Interviewer: The target is a tail fiber assembly protein from Bacteroides, with this sequence: MEKYIYLDRENAKKGTALVFAVKDHPVKDYPAYFGGKAIEFVGEDLPHYITYVQDGDKEYVREATRIELYERGIISLPANETVSDGAIVKKTREQLVADGVITLESELSKARFDRKRQLEAVDLYDKAVLRGDVQETEMQKSIRDTYRNNWLTITDRYTDISIPIESMYPLMPDFIAYFYS

The starting minibinder is: MKRQYIKRKGFNFLIEKSSEPGEPDRIIVTLLPEDDEEYSEEEIEIIREIADELMEWAKNNPLKN

Structure prediction before any mutation:
Amino acid sequence: MEKYIYLDRENAKKGTALVFAVKDHPVKDYPAYFGGKAIEFVGEDLPHYITYVQDGDKEYVREATRIELYERGIISLPANETVSDGAIVKKTREQLVADGVITLESELSKARFDRKRQLEAVDLYDKAVLRGDVQETEMQKSIRDTYRNNWLTITDRYTDISIPIESMYPLMPDFIAYFYS
Amino acid sequence: MKRQYIKRKGFNFLIEKSSEPGEPDRIIVTLLPEDDEEYSEEEIEIIREIADELMEWAKNNPLKN
Repeated sequence: MEKYIYLDRENAKKGTALVFAVKDHPVKDYPAYFGGKAIEFVGEDLPHYITYVQDGDKEYVREATRIELYERGIISLPANETVSDGAIVKKTREQLVADGVITLESELSKARFDRKRQLEAVDLYDKAVLRGDVQETEMQKSIRDTYRNNWLTITDRYTDISIPIESMYPLMPDFIAYFYS
Repeated sequence: MKRQYIKRKGFNFLIEKSSEPGEPDRIIVTLLPEDDEEYSEEEIEIIREIADELMEWAKNNPLKN
């Protein structure tokens, strides 16, 4: 249900909420209401944090934006975000490397975790071939061996942390992916 | 949401305080009753002064409810 919330203007300018009245209908002579000290907000509830805006002759109250909350010290930004030209933006990979958020060890750790899961998947497929549940061509065997070796060597081959280690991940061969489908 | 009713200098107030993880507390002070009262300029200044004191107090203290 839409409400007409009347706030003290001076408190609203400071971002604080002093509520004079809550109505289910607008006050007809609103500019004179509370001696002209009130500013009207229309909505179901007052926003959790408010911002007073003066736009020329117009004034109003709205919900505070994320950057306003940051600038007031109400919220902090995660390590992958920063402020640029009055907006919250994502940091580049170059910035994250320079900030120490991305390191060689953090990248290698991701690959070791993913490698274990992928090699286990290849091992199960291998067992199915050995049991005769799957028929594999010589070309498919060669592709499988290359895929396994690319996983086994990834941590030795990765040196340039400006590039995500995931870009070096070998793609699961179609015939192995099909086995798991 | 915590709520506390307070009377000061003949005026009645409701203070509401809520907390979100990782955010400062939200504090709302409401003058009661919420409608049709007319107050002089002097009364409004007193109300503002009380509200400022209540908001500052609520920043540093838990509400009873």

Designer: Every structure and every effect on binding discussed here is a computed prediction, not a measurement.

Interviewer: What does Ile27→Lys/Ile44→Lys do to the binder?

Designer: It underperforms the starting design in silico by a wide margin. Ile27, on the binder's third strand, only grazes target Ala17, while Ile44, on its first helix, rests against target Lys37. The variant has no reliable bound arrangement. A lysine facing target Lys37 may be repelled, but the two substitutions can't be judged separately.

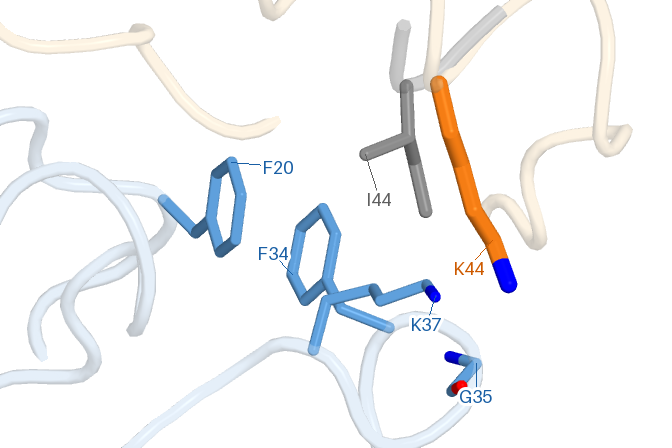
Ile44→Lys, overlaid on the earlier pose near target Phe20, Phe34 and Lys37, with the old side chain gray, the new one orange and target residues blue. Dashes in these pictures mark polar contacts in a single prediction; the text goes by what most predictions agree on, which may be fewer bonds.

Interviewer: What about Val29→Tyr, on the third strand?

Designer: That is computed to be strongly unfavorable. Val29 makes backbone hydrogen bonds with target Ala17 and Val19, pairing the two proteins' strands, and lies against target Leu18. With tyrosine, the binder can't be placed with confidence, which suggests the ring is too bulky here.

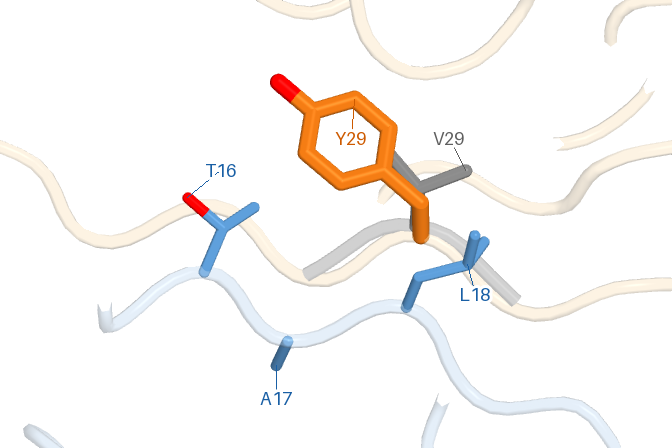
Val29→Tyr beside target Thr16, Ala17 and Leu18.

Interviewer: How does Glu38→Leu/Ile44→Tyr fare?

Designer: It outperforms the start in silico and becomes the working design. Tyr44 keeps the contact with target Lys37, reaches target Phe20 and hydrogen-bonds to the backbone of target Phe34. Loop residue 38, previously without a steady partner, just brushes target Tyr33 and Gly35. Elsewhere, binder Asp52 gains a hydrogen bond to target Asn11, while binder Glu34 and Tyr39 leave target Val22 and Phe34, respectively. An aromatic ring plausibly suits this aromatic patch, though the gain belongs to the pair.

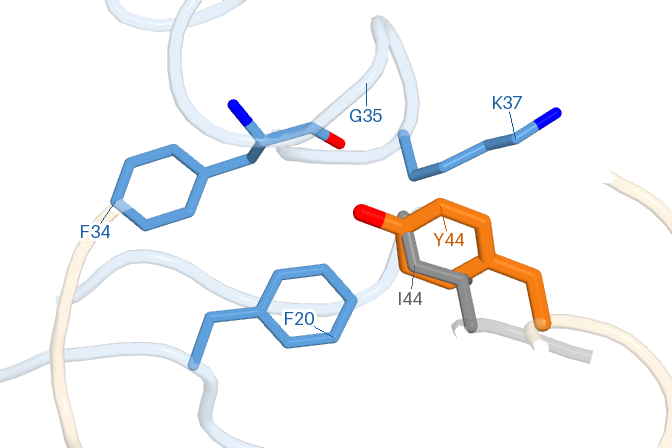
Ile44→Tyr among target Phe20, Phe34, Gly35 and Lys37.

Interviewer: And Met55→Lys, farther along the helix?

Designer: It underperforms the working design heavily in silico. Met55 lies across target Thr16, Ala17 and Leu18. Lysine hydrogen-bonds to the first two but gives up Leu18. The binder's strand suffers too: Ile28 loses target Ala17, and Val29 loses both its backbone bond to that alanine and its contact with target Leu18. New polar bonds apparently can't replace methionine's hydrophobic cover.

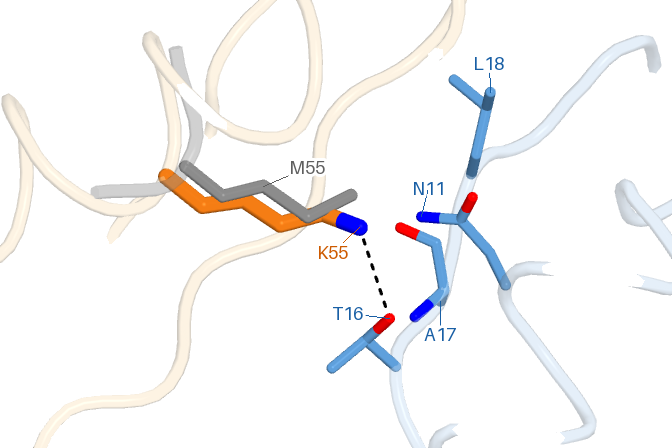
Met55→Lys near target Asn11, Thr16, Ala17 and Leu18.

Interviewer: What happens with Val29→Glu/Tyr44→Arg?

Designer: The pair is computed to be highly unfavorable, and no trustworthy complex emerges. Glutamate would put a charge against hydrophobic target Leu18, and arginine would bring positive charge toward target Lys37 while removing the ring beside target Phe20. Either could be responsible.

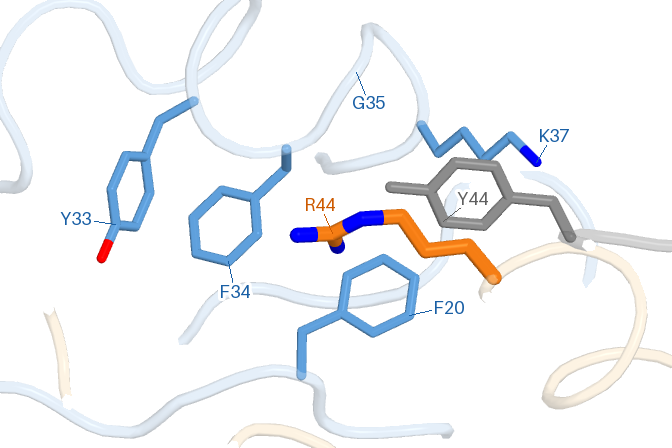
Tyr44→Arg near target Phe20, Tyr33, Phe34 and Lys37.

Interviewer: How about the adjacent substitutions Val29→Tyr/Thr30→Tyr?

Designer: In silico, that variant greatly underperforms. Tyr29 preserves the backbone pairing and touches target Thr16 as well as Leu18, while Tyr30 meets target Val19 as threonine does. Binder Phe13 also reaches target Leu18. On the binder's helix, however, Asp52 loses target Asn11 and Met55 loses target Ala17. Extra bulk on the strand may disturb how the helix sits.

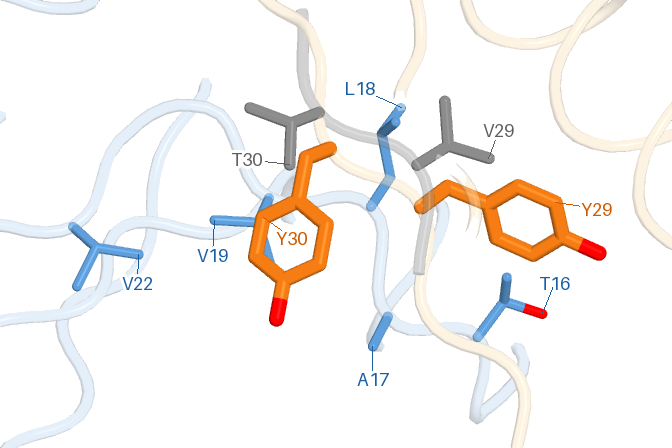
Val29→Tyr/Thr30→Tyr along target Thr16, Ala17, Leu18 and Val19.

Interviewer: What does Ile28→Met/Val29→Lys give?

Designer: A result computed to be very unfavorable. In the working design, Ile28 contacts target Ala17 and Val19, and Val29 contacts target Leu18. The variant finds no dependable placement. A long, charged side chain at 29 probably fits this nonpolar stretch poorly, although methionine may contribute.

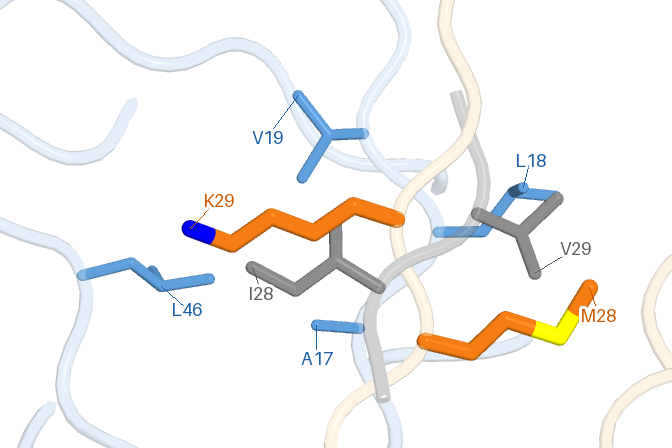
Ile28→Met/Val29→Lys beside target Ala17, Leu18, Val19 and Leu46.

Interviewer: And Ile28→Tyr/Asp35→Leu?

Designer: It underperforms severely in silico, with no credible bound structure to inspect. Asp35, in a binder loop, only skims target Phe20 and Phe34. Ile28 is more closely engaged, against target Ala17 and Val19, so crowding there is a reasonable but unproven explanation.

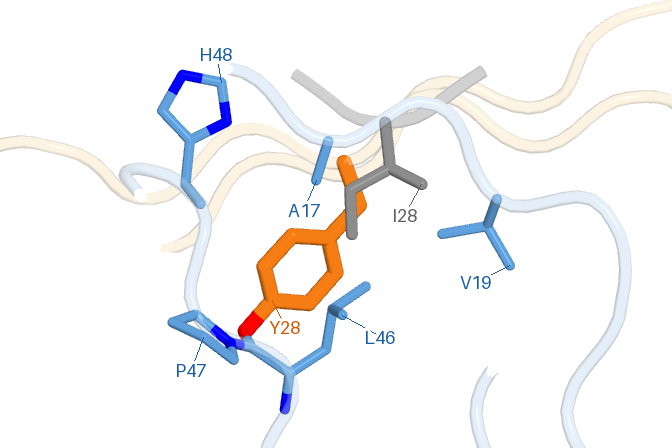
Ile28→Tyr near target Ala17, Val19, Leu46 and Pro47.

Interviewer: What if the combination is Ile28→Tyr/Arg48→Gln?

Designer: That is computed to be strongly unfavorable as well. Tyr28 keeps target Ala17, exchanges target Val19 for Leu46, and hydrogen-bonds to the target backbone at Leu46 and Pro47. On the helix, Arg48 has a salt bridge to target Asp8 and touches target Glu10; glutamine instead hydrogen-bonds to target Asp8 and Asn11. Binder Tyr44 picks up target Asp8, but it and binder Leu31 both leave target Phe20. The added hydrogen bonds seem not to repay the lost charge pairing and hydrophobic contact.

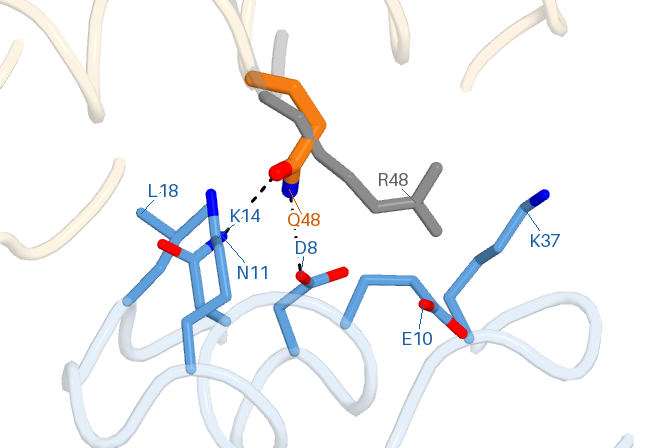
Arg48→Gln near target Asp8, Glu10, Asn11 and Lys37.

Interviewer: How does Leu38→Pro/Ile46→Glu compare?

Designer: It is computed to be favorable, and both substitutions join the working design. The contacts don't explain why. Pro38 drops leucine's faint touch on target Tyr33 and Gly35, helix position 46 has no steady partner before or after, and binder Leu31 loses target Phe20. Proline might stiffen the loop, and glutamate might suit an exposed helix face, but that is conjecture.

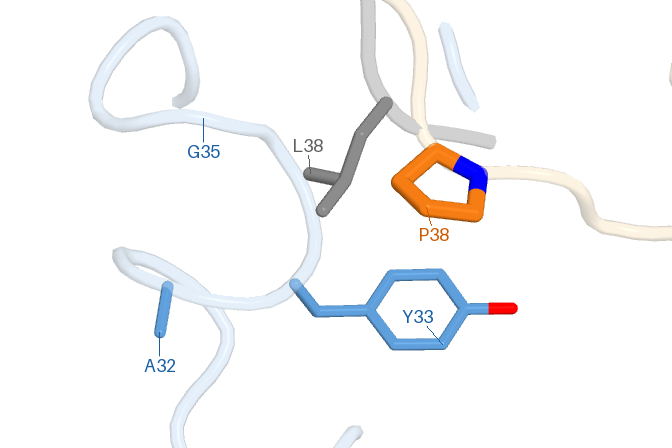
Leu38→Pro near target Ala32, Tyr33 and Gly35.

Interviewer: What about Tyr44→Ile/Met55→Phe, both on the helix?

Designer: The variant underperforms the new working design by a large margin in silico. Ile44 retains target Phe20 and Lys37 but loses tyrosine's contact and hydrogen bond with target Phe34. Phe55 keeps target Thr16 and Ala17 but misses Leu18. Binder Ile28 also leaves target Ala17, and binder Asp52 leaves target Asn11. Gains elsewhere, including a salt bridge from binder Asp35 to target Lys23, don't appear to compensate. Shape seems to matter as well as hydrophobicity.

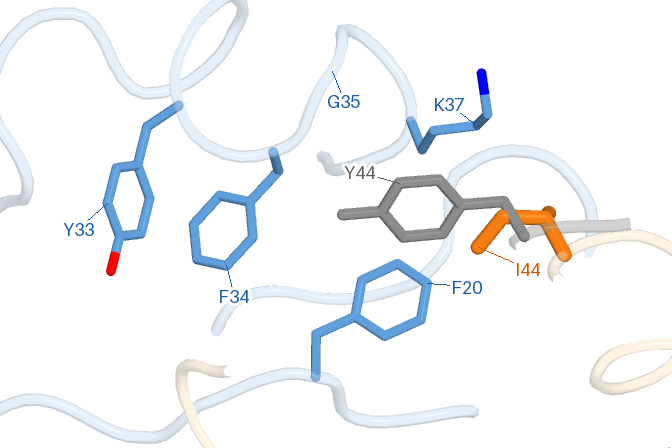
Tyr44→Ile among target Phe20, Tyr33, Phe34 and Lys37.

Interviewer: And Arg26→Lys/Arg48→Ala?

Designer: That is computed to be unfavorable. In the loop before the third strand, Lys26 still touches target His48 but lacks arginine's hydrogen bond to the backbone of target Leu46. Ala48 hardly reaches target Asp8 and Leu18, and the salt bridge is gone. Binder Tyr44 and Asp52 lose hydrogen bonds too, though binder Glu37 gains a salt bridge to target Lys23. Either arginine could account for the decline.

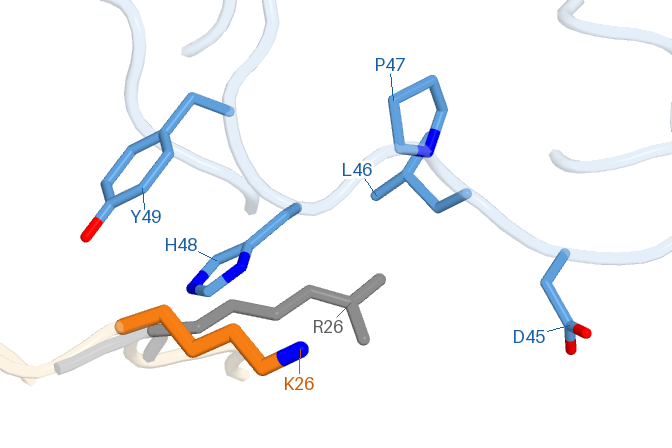
Arg26→Lys beside target Leu46, His48 and Tyr49.

Interviewer: What comes of Ser18→Thr/Tyr44→Ile?

Designer: It underperforms sharply in silico. Binder loop position 18 has no steady target contact in either form. Ile44 again holds target Phe20 and Lys37 while losing Phe34. That points toward tyrosine's reach being valuable, though an indirect effect of Thr18 can't be excluded.

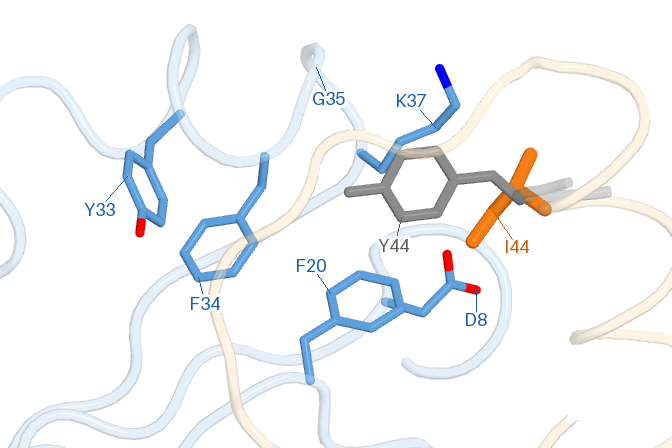
Tyr44→Ile with target Asp8, Phe20, Phe34 and Lys37.

Interviewer: How about Tyr44→Gln/Asp52→Tyr?

Designer: Together they are computed to be highly unfavorable, leaving the binder's position unresolved. Glutamine removes the ring lying against target Phe20 and Phe34. Tyrosine at 52 removes the carboxylate that pairs with target Lys14 and hydrogen-bonds to target Asn11. Both losses from the helix could matter.

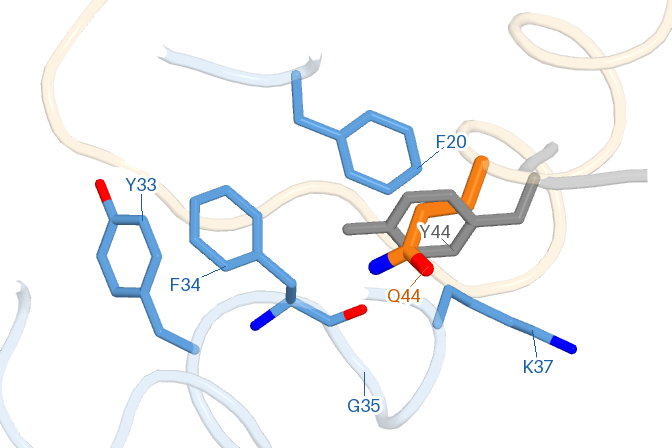
Tyr44→Gln near target Phe20, Phe34, Gly35 and Lys37.

Interviewer: What does Val29→Ile do?

Designer: It underperforms in silico. Isoleucine keeps valine's backbone bonds and its contact with target Leu18, and the binder's following loop gains contacts with target Ala21 and Lys23. Yet on the helix, Tyr44 stops resting on target Phe34, Asp52 loses target Asn11, and Met55 loses target Ala17. Even one extra methyl group may shift the helix, consistent with the poor showing of every variant carrying a larger residue here.

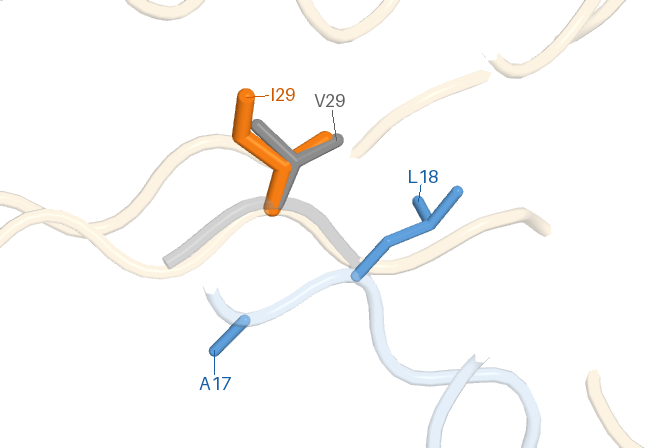
Val29→Ile beside target Ala17 and Leu18.

Interviewer: And Ile28→Leu/Thr30→Val?

Designer: The pair is computed to be unfavorable. Position 28 still meets target Ala17, and position 30 target Val19. Binder Leu31 even regains target Phe20, and binder Asp36 adds a hydrogen bond to target Tyr33, so the contacts leave this outcome unexplained.

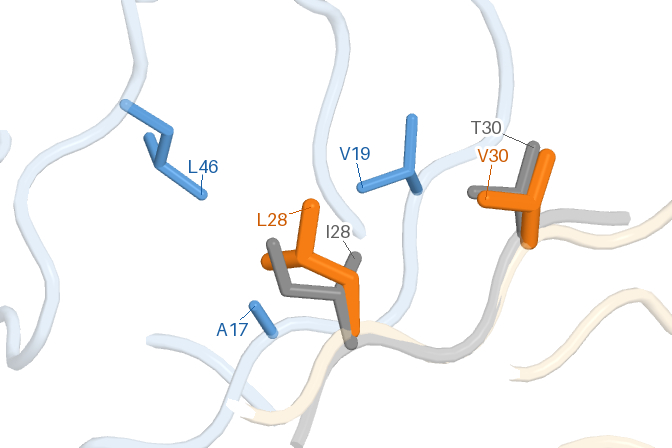
Ile28→Leu/Thr30→Val near target Ala17, Val19 and Leu46.

Interviewer: What about Arg26→Trp?

Designer: It outperforms the working design in silico and is carried forward. Tryptophan gives up the hydrogen bond to the backbone of target Leu46, but keeps contact with target His48, hydrogen-bonds to it and extends onto target Tyr49. A broad ring with a hydrogen-bond donor plausibly suits this aromatic loop. Elsewhere, binder Leu31, Pro38 and Glu41 settle against target Phe20, Tyr33 and Lys37, respectively, while binder Tyr44 loses its hydrogen bond to target Phe34 and its contact with target Lys37.

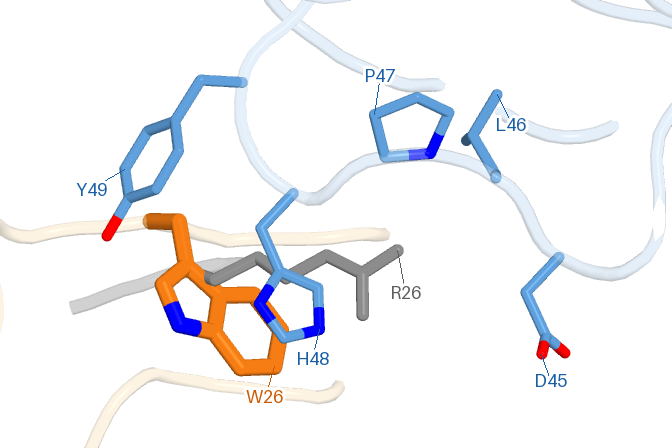
Arg26→Trp beside target Leu46, His48 and Tyr49.

Interviewer: Which design is best overall?

Designer: The one carrying Arg26→Trp/Glu38→Pro/Ile44→Tyr/Ile46→Glu. It far outperforms the start in silico, and its interface is predicted with confidence. Its sequence is: MKRQYIKRKGFNFLIEKSSEPGEPDWIIVTLLPEDDEPYSEEEYEEIREIADELMEWAKNNPLKN

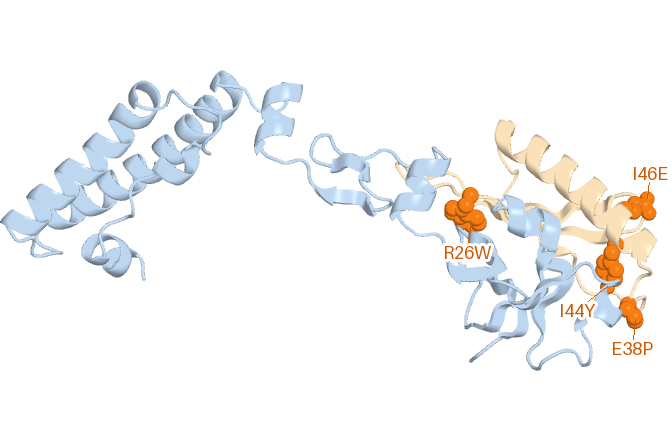
The whole final complex, with the target pale blue, the binder pale orange and side chains that differ from the start as orange spheres.

Interviewer: So what does this target want from a binder?

Designer: The predictions favor a binder strand that pairs with target Ala17 and Val19 through the backbones of Val29 and Leu31. They prefer compact valine at 29, flanked by Ile28 and Thr30, with Ala51 and Met55 on the helix covering target Leu18.

They also favor rings at the target's two aromatic patches. Binder Trp26 meets target His48 and Tyr49, with binder Pro24 alongside, and binder Tyr44 meets target Phe20 and Phe34. The helix supplies complementary charges: Arg48 for target Asp8, Asp52 for target Lys14, and Glu41 and Glu45 for target Lys37.

The predictions argue against extra bulk at 29 and lysine at 55. On the less direct evidence of paired substitutions, they also discourage charge at 29, tyrosine at 28, nonaromatic residues at 44, and removing the charges at 48 or 52. Added hydrogen bonds are not expected to help when they cost the hydrophobic contacts along the paired strands.